The target is an ABM domain-containing protein from Anaerolineae bacterium SG8_19.

Target sequence: MEFLVISGMDVKPGKSRELQEWVRANSAALSANTPEGIELVGIYATMFSSEKLTGHYRIIWRLDSYGAMDRFAAAIPQNVELARLLDELEAFTDNRLGAGTSNELLKSVADTTIWGDFPDED

Starting nanobody, numbered sequentially along the chain: QVQLVESGGGLVQAGDSLRVSCAGSGFTFSYYYMGWFRQAPGKEREFVASIFFFFFADYADSVRGRFTISRDNAESMMYLQMNSLKPEDTAVYYCAAREPDKTDFDYAENIDYWGQGTQVTVSS

The two are predicted to dock like this:
Amino acid sequence: MEFLVISGMDVKPGKSRELQEWVRANSAALSANTPEGIELVGIYATMFSSEKLTGHYRIIWRLDSYGAMDRFAAAIPQNVELARLLDELEAFTDNRLGAGTSNELLKSVADTTIWGDFPDED
Amino acid sequence: QVQLVESGGGLVQAGDSLRVSCAGSGFTFSYYYMGWFRQAPGKEREFVASIFFFFFADYADSVRGRFTISRDNAESMMYLQMNSLKPEDTAVYYCAAREPDKTDFDYAENIDYWGQGTQVTVSS
């Protein structure tokens, strides 16, 4: 698995305990319904982050390729259980203005080649 | 029938923030890649941001760190929070939806449904 996707989100006020209970009950089912080449690493609470507005929770996926997210997206309409589990997880998400959210796509340095220097950004 | 309706555009000053919204109907909202494109006068539509489901977002380099895309699939709503706006962000902003196949979202020709657009004007 050469890539990680780390998605940060906030949870609706007062729903953190219910989310934690949901994760304990449903993580195995969510993992079992993901397509080949995609692994749910887990759902984590952020104990500390120096970045603002990135959310208090992280969903972490391990992927075999850039194309894995397209396979994931294509699987959802074909797998009722996967679709249901993702809808339930989304129901915890705080979508209010100013709530934290983030997304990072990371490529393994040890197992892959990264070409050139990263460009400077303003 | 599929409909995408943008709202929240307007005139703001450089450095201001603005939030645009997209309401979707006539399809299963959560199954689509959703995103924003923009078109300045005399230019082609260009990719701004995309989001798959509620947790996978991507951005054009010109807006990364300033714009945040989000969605609420239960309400069939997508949002674009635009901070630190610059005059070069002036454009018509289009809501876009694409079925989840193996074609990249960031090309306008791959989009299945478009909104009517909302004007964002950033004065210096």
């Amino acid at each position: 698995m050469e890539f990680l996707v780390i998605s940060g989100m906030d949870v609706k006020p007062g729903k953190s305990r219910e989310l934690q209970e949901w994760v304990r009950a449903n993580s195995a089912a969510l993992s079992a319904n993901t397509p080949e080449g995609i692994e749910l690493v887990g759902i984590y609470a952020t104990m500390f982050s120096s970045e603002k507005l990135t959310g208090h929770y992280r969903i972490i996926w391990r992927l075999d390729s850039y194309g894995a997210m397209d396979r994931f997206a294509a699987a959802i309409p074909q797998n009722v259980e996967l679709a249901r589990l993702l809808d339930e997880l989304e129901a915890f998400t705080d979508n209010r203005l100013g709530a934290g959210t983030s997304n990072e796509l990371l490529k393994s340095v040890a197992d892959t080649t990264i070409w050139g220097d990263f460009p400077d950004e303003d | 029938q599929v409909q995408l309706v943008e709202s929240g555009g307007g005139l703001v000053q450089a450095g201001d923030s603005l939030r645009v919204s997209c309401a979707g109907s006539g399809f299963t909202f959560s199954y689509y890649y959703m995103g924003w494109f923009r078109q300045a006068p005399g230019k082609e539509r260009e990719f701004v941001a995309s989001i798959f489901f509620f947790f996978f977002a991507d951005y054009a380099d010109s807006v990364r760190g300033r714009f945040t895309i989000s969605r609420d699939n239960a309400e069939s709503m997508m949002y674009l929070q635009m901070n630190s706006l610059k005059p070069e962000d002036t454009a018509v902003y289009y809501c876009a939806a694409r079925e989840p196949d193996k074609t990249d979202f960031d090309y306008a020709e791959n989009i299945d449904y478009w909104g009517q657009g909302t004007q964002v004007t950033v004065s210096s």

Every structure and binding outcome here comes from computation rather than experiment.

What happens when the binder takes Phe53Ile and Lys102Gln? The pair underperforms the starting design, our first reference, in silico. Phe53 in CDR2 packs against the target's helical Leu86, while Lys102 in CDR3 only grazes its Asp70. The variant cannot be placed reliably, so its contacts are unknown.

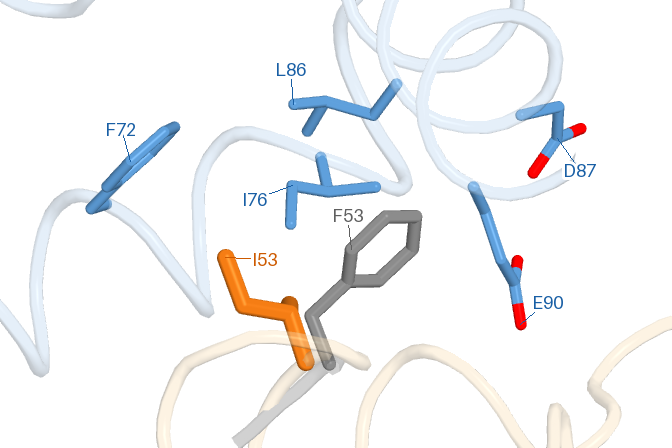
Phe53Ile near target Ile76, Leu86 and Asp87, with the old side chain gray, the new one orange and target residues blue. In every panel, a dashed line is a polar contact in that particular model; some don't hold up in repeat predictions, and the text doesn't count them.

How do Phe55Arg and Pro100Gly fare? They bring a large predicted loss, with no dependable binding mode. Phe55 in CDR2 rests against the target's Ser7, Ile59, Trp61 and Phe72, and its backbone hydrogen-bonds to Ser7. That mostly nonpolar site probably suits a charge poorly. Glycine may also loosen CDR3, where Pro100 meets target Ala73.

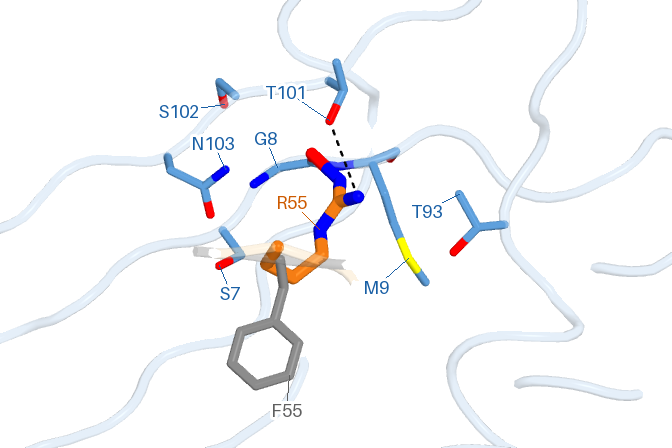
Phe55Arg with target Ser7, Met9 and Asn103.

What about Tyr31Val with Lys102Arg? This variant is inferior by the score, and its placement is uncertain. Tyr31 in CDR1 covers the target's Ile76, Pro77 and Ala83, which valine may be too short to span. Arginine keeps the charge at binder position 102, though its share in the loss is unknown.

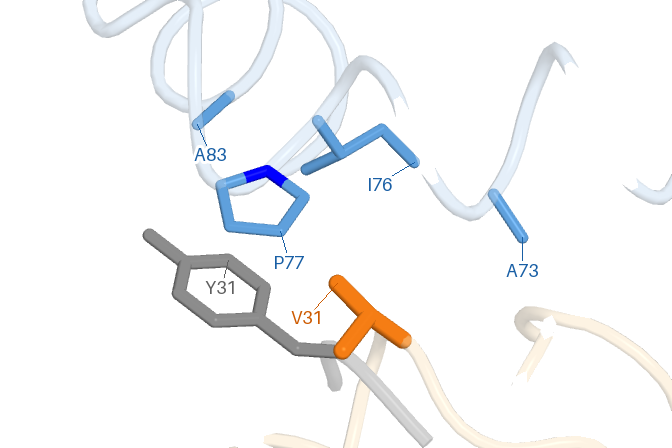
Tyr31Val with target Ile76, Pro77 and Ala83.

What follows from Phe54Ala and Phe55Ile? Together they are predicted to destabilize the complex severely, leaving no trustworthy pose. Phe54 in CDR2 lies against the target's Ile59, Leu89 and Glu90, and alanine would give up most of that surface. Isoleucine keeps the neighbouring binder position hydrophobic, but this step cannot separate the two effects.

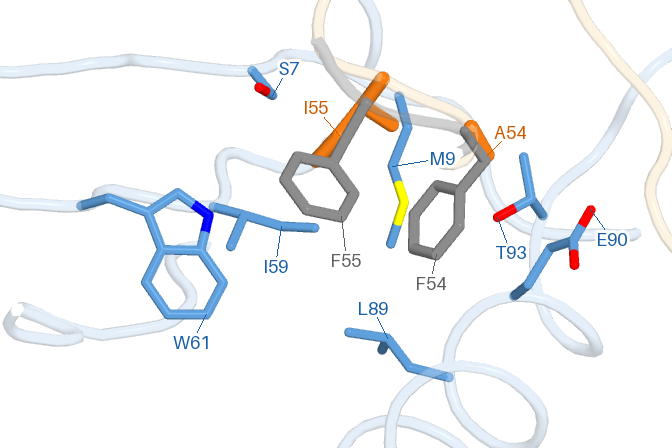
Phe54Ala and Phe55Ile, laid onto the earlier design's pose, with target Ile59, Trp61 and Leu89.

Where do Ser30Val and Phe53Asn lead? The result is a predicted loss, without a clear docking position. Valine removes the hydroxyl of Ser30, a CDR1 residue that brushes the target's Asp87. Asparagine, short and polar, may poorly replace the ring against target Leu86.

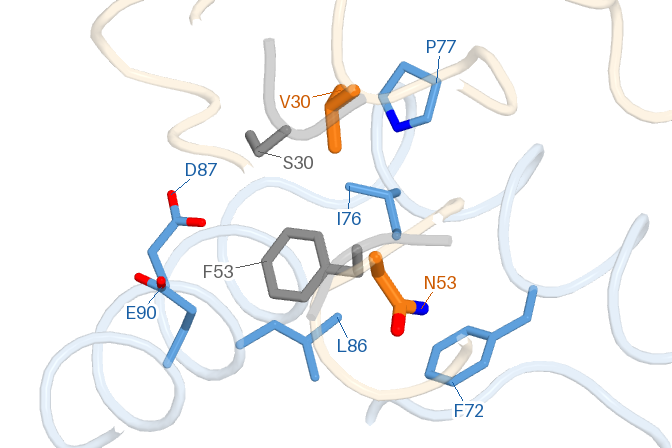
Ser30Val and Phe53Asn with target Leu86, Asp87 and Glu90.

How does the binder respond to Phe56Gly and Lys102Tyr? It underperforms badly in silico and has no settled pose. Phe56 in CDR2 touches the target's Val5 and Asn103 on the strands and Met69 on a helix. Losing that whole side chain plausibly matters more than altering the binder's peripheral Lys102.

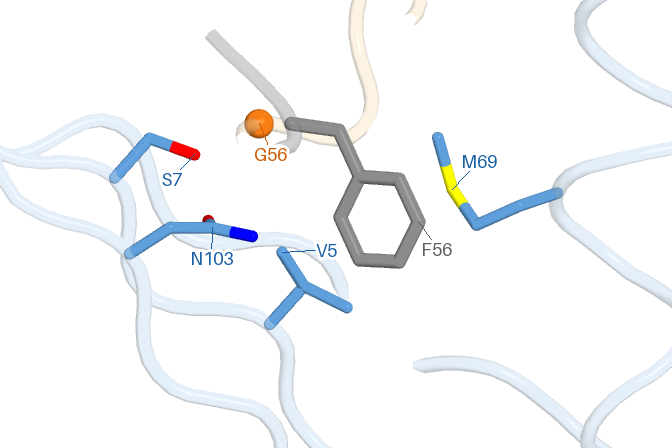
Phe56Gly, laid onto the earlier design's pose, with target Val5, Met69 and Asn103.

What do Phe53Lys and Pro100Trp do? The variant is far inferior by the score. A flexible, charged chain replaces the ring on target Leu86, and a bulky ring replaces the compact proline on target Ala73. Crowding by tryptophan is one possible cause, but there is no reliable pose to check.

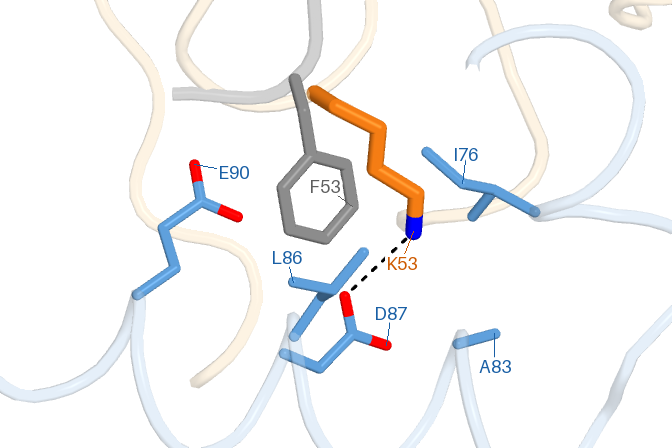
Phe53Lys with target Leu86, Asp87 and Glu90.

What comes of Ala57Ile with Asp101Thr? This step gives a predicted gain, and both edits enter the reference. In CDR2, Ala57's backbone hydrogen bond to target Asn103 gives way to a light touch from isoleucine. In CDR3, Asp101 has no lasting contact, whereas threonine grazes target Ala74.

Elsewhere, the binder's Ser30 gains a hydrogen bond to target Asp87, the backbone of its Arg71 bonds to target Asn95, and its Phe53 reaches target Glu90. Meanwhile, binder Phe55 and Phe56 leave the target's Ser7 and Val5, respectively. The benefit may come from this reseating of the binder.

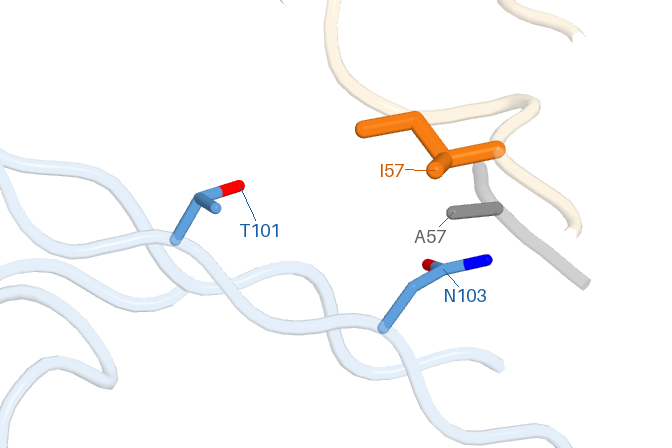
Ala57Ile with target Thr101 and Asn103.

What is the effect of Phe52Glu and Phe55Asn? A steep predicted loss follows, and no credible pose emerges. In the reference, CDR2's Phe52 packs against the target's Ala73 and Ile76, and Phe55 against its Trp61, Phe72 and Leu86. Burying polar groups on these nonpolar surfaces probably costs hydration with little in return.

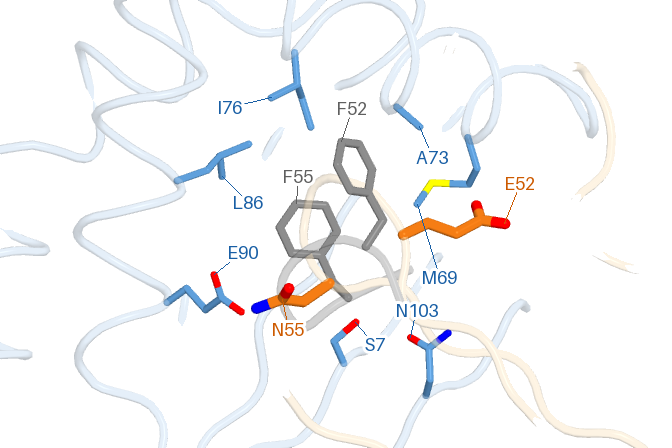
Phe52Glu and Phe55Asn, laid onto the earlier design's pose, with target Ala73, Ile76 and Leu86.

How do Phe53Lys and Phe55Ile behave together? They are predicted to stabilize the complex, and both are carried forward. Phe53 lies against the target's Ile76, Leu86, Asp87 and Glu90; lysine keeps the Ile76 packing and forms a salt bridge with Asp87. Ile55 retains the target's Trp61, Phe72 and Leu86 as partners. Binder Phe54 gains a backbone hydrogen bond to target Glu90 but leaves Thr93, and binder Tyr33 and Asn73 lose some packing.

Both edits appear earlier in losing pairs. That casts suspicion on their companions, Pro100Trp and Phe54Ala, although the reference has also changed since then.

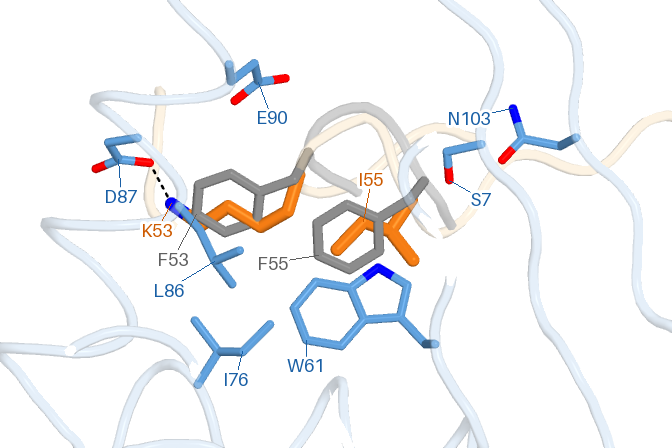
Phe53Lys and Phe55Ile with target Trp61, Ile76, Leu86 and Asp87.

What happens with Phe52Tyr and Thr103Glu? The variant is about level by the score, so the reference stays. Tyrosine holds on to target Ile76 but not Ala73. In CDR3, glutamate gives up threonine's faint contact with target Asp70, apparently at little net cost.

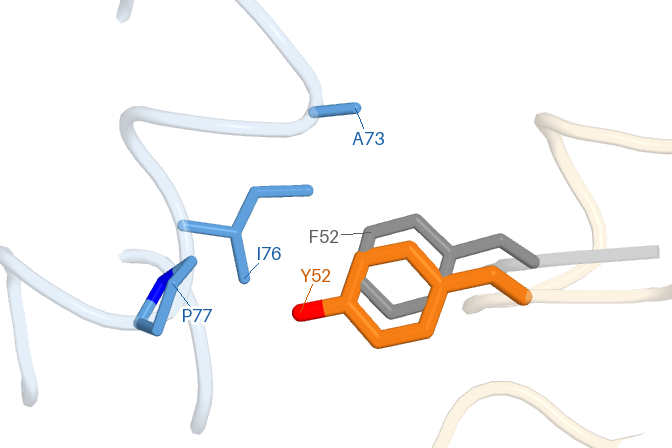
Phe52Tyr with target Ala73, Ile76 and Pro77.

How about Ile55Arg with Pro100Ala? The pair is predicted to destabilize the complex sharply, and the pose becomes unreliable. Arginine again brings charge to the hydrophobic site around the target's Trp61, Phe72 and Leu86. Alanine removes the proline ring, which now rests on target Pro77. Either edit could contribute.

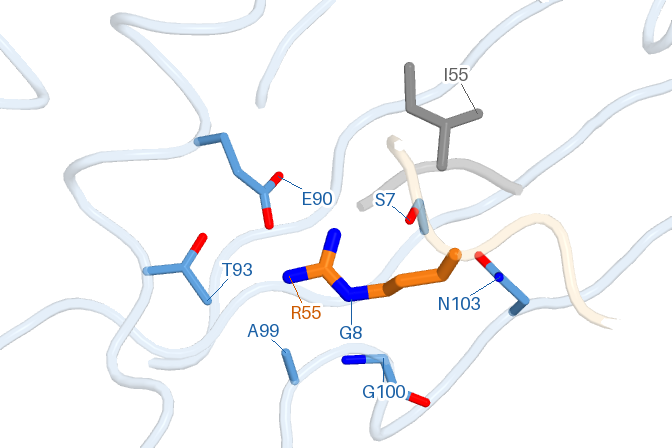
Ile55Arg with target Ser7, Glu90 and Asn103.

What do Lys102Pro and Thr103Glu bring? They underperform in silico. Binder position 102 has no persistent target contact before or after, and Glu103 again loses the touch on target Asp70. Farther away, binder Ile55 loses its packing against target Leu86. An altered CDR3 shape might be responsible, but the local contacts explain little.

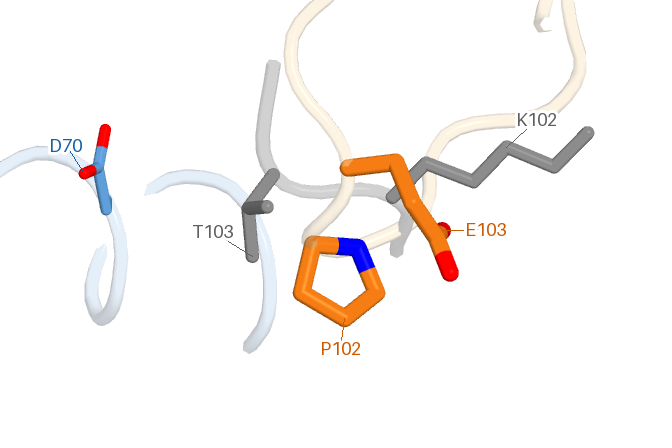
Lys102Pro and Thr103Glu with target Asp70.

And Phe52Tyr with Lys102Pro? The prediction is essentially unchanged, and neither edit is adopted. Tyrosine covers the target's Ala73 and Ile76 as phenylalanine does, and Pro102 makes no lasting contact. The previous step's loss may therefore depend on combining the two CDR3 edits.

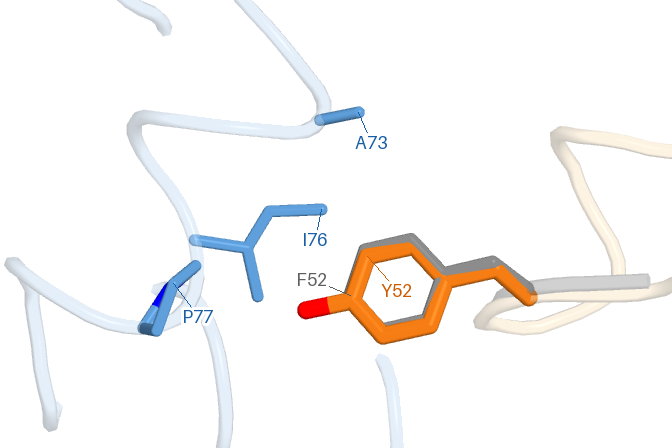
Phe52Tyr beside target Ala73, Ile76 and Pro77.

What results from Phe52Tyr with Asn110Thr? This pair outperforms the reference in silico and is kept. Tyr52 preserves the packing on the target's Ala73 and Ile76, while CDR3 position 110 has no stable target contact as either residue. The other Phe52Tyr pairs are neutral, which hints at a role for Thr110, but the contacts do not explain the gain.

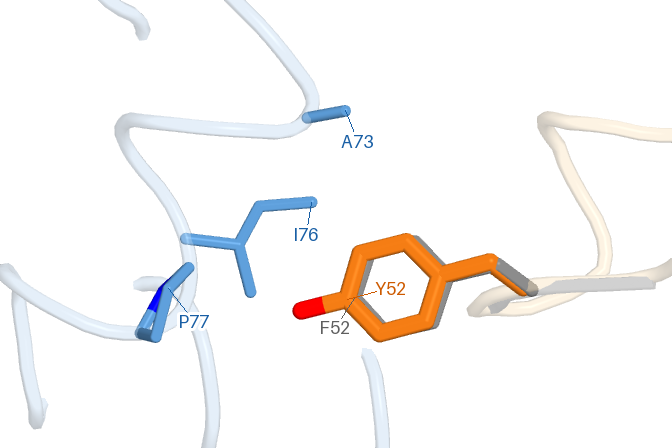
Phe52Tyr shown with target Ala73, Ile76 and Pro77.

The best design carries Phe52Tyr, Phe53Lys, Phe55Ile, Ala57Ile, Asp101Thr and Asn110Thr. It is far superior to the start by the score, and its interface is modelled with confidence.

Final sequence: QVQLVESGGGLVQAGDSLRVSCAGSGFTFSYYYMGWFRQAPGKEREFVASIYKFIFIDYADSVRGRFTISRDNAESMMYLQMNSLKPEDTAVYYCAAREPTKTDFDYAETIDYWGQGTQVTVSS

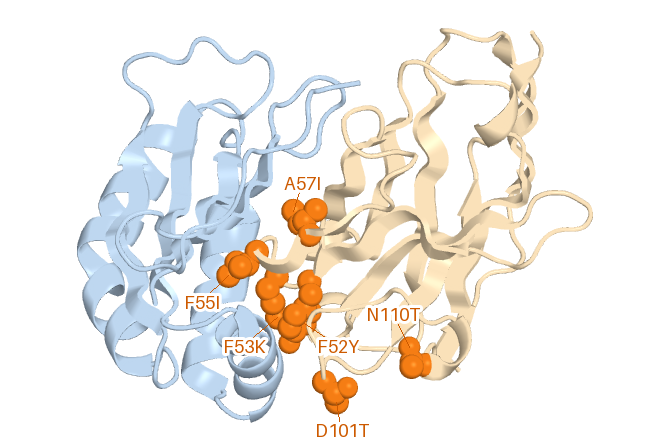
The whole final complex, with the target pale blue, the binder pale orange and side chains that differ from the start as orange spheres.

What does this target want from a binder? The predictions favor a hydrophobic CDR2 core lying across its helices and strands. Binder position 52 suits phenylalanine or tyrosine against target Ala73 and Ile76. Phe54 covers the target's Met9, Ile59, Leu89 and Glu90, and Phe56 its Met69, Phe72 and Ala73. Position 55 suits isoleucine or phenylalanine against target Trp61, Phe72 and Leu86, and Ile57 rests on target Asn103. The binder's Tyr31 and Pro100 both pack against target Pro77.

Around that core, the models favor partners for the target's polar groups: Lys53 and Ser30 for Asp87, framework Asn73 for Glu90, and framework Arg19 and the Arg71 backbone for Asn95.

The predictions argue against charge at binder positions 52 and 55, asparagine at 55, shrinking Tyr31, Phe54 or Phe56, and replacing Pro100. Since every edit is tested in a pair, these preferences remain inferences about individual positions.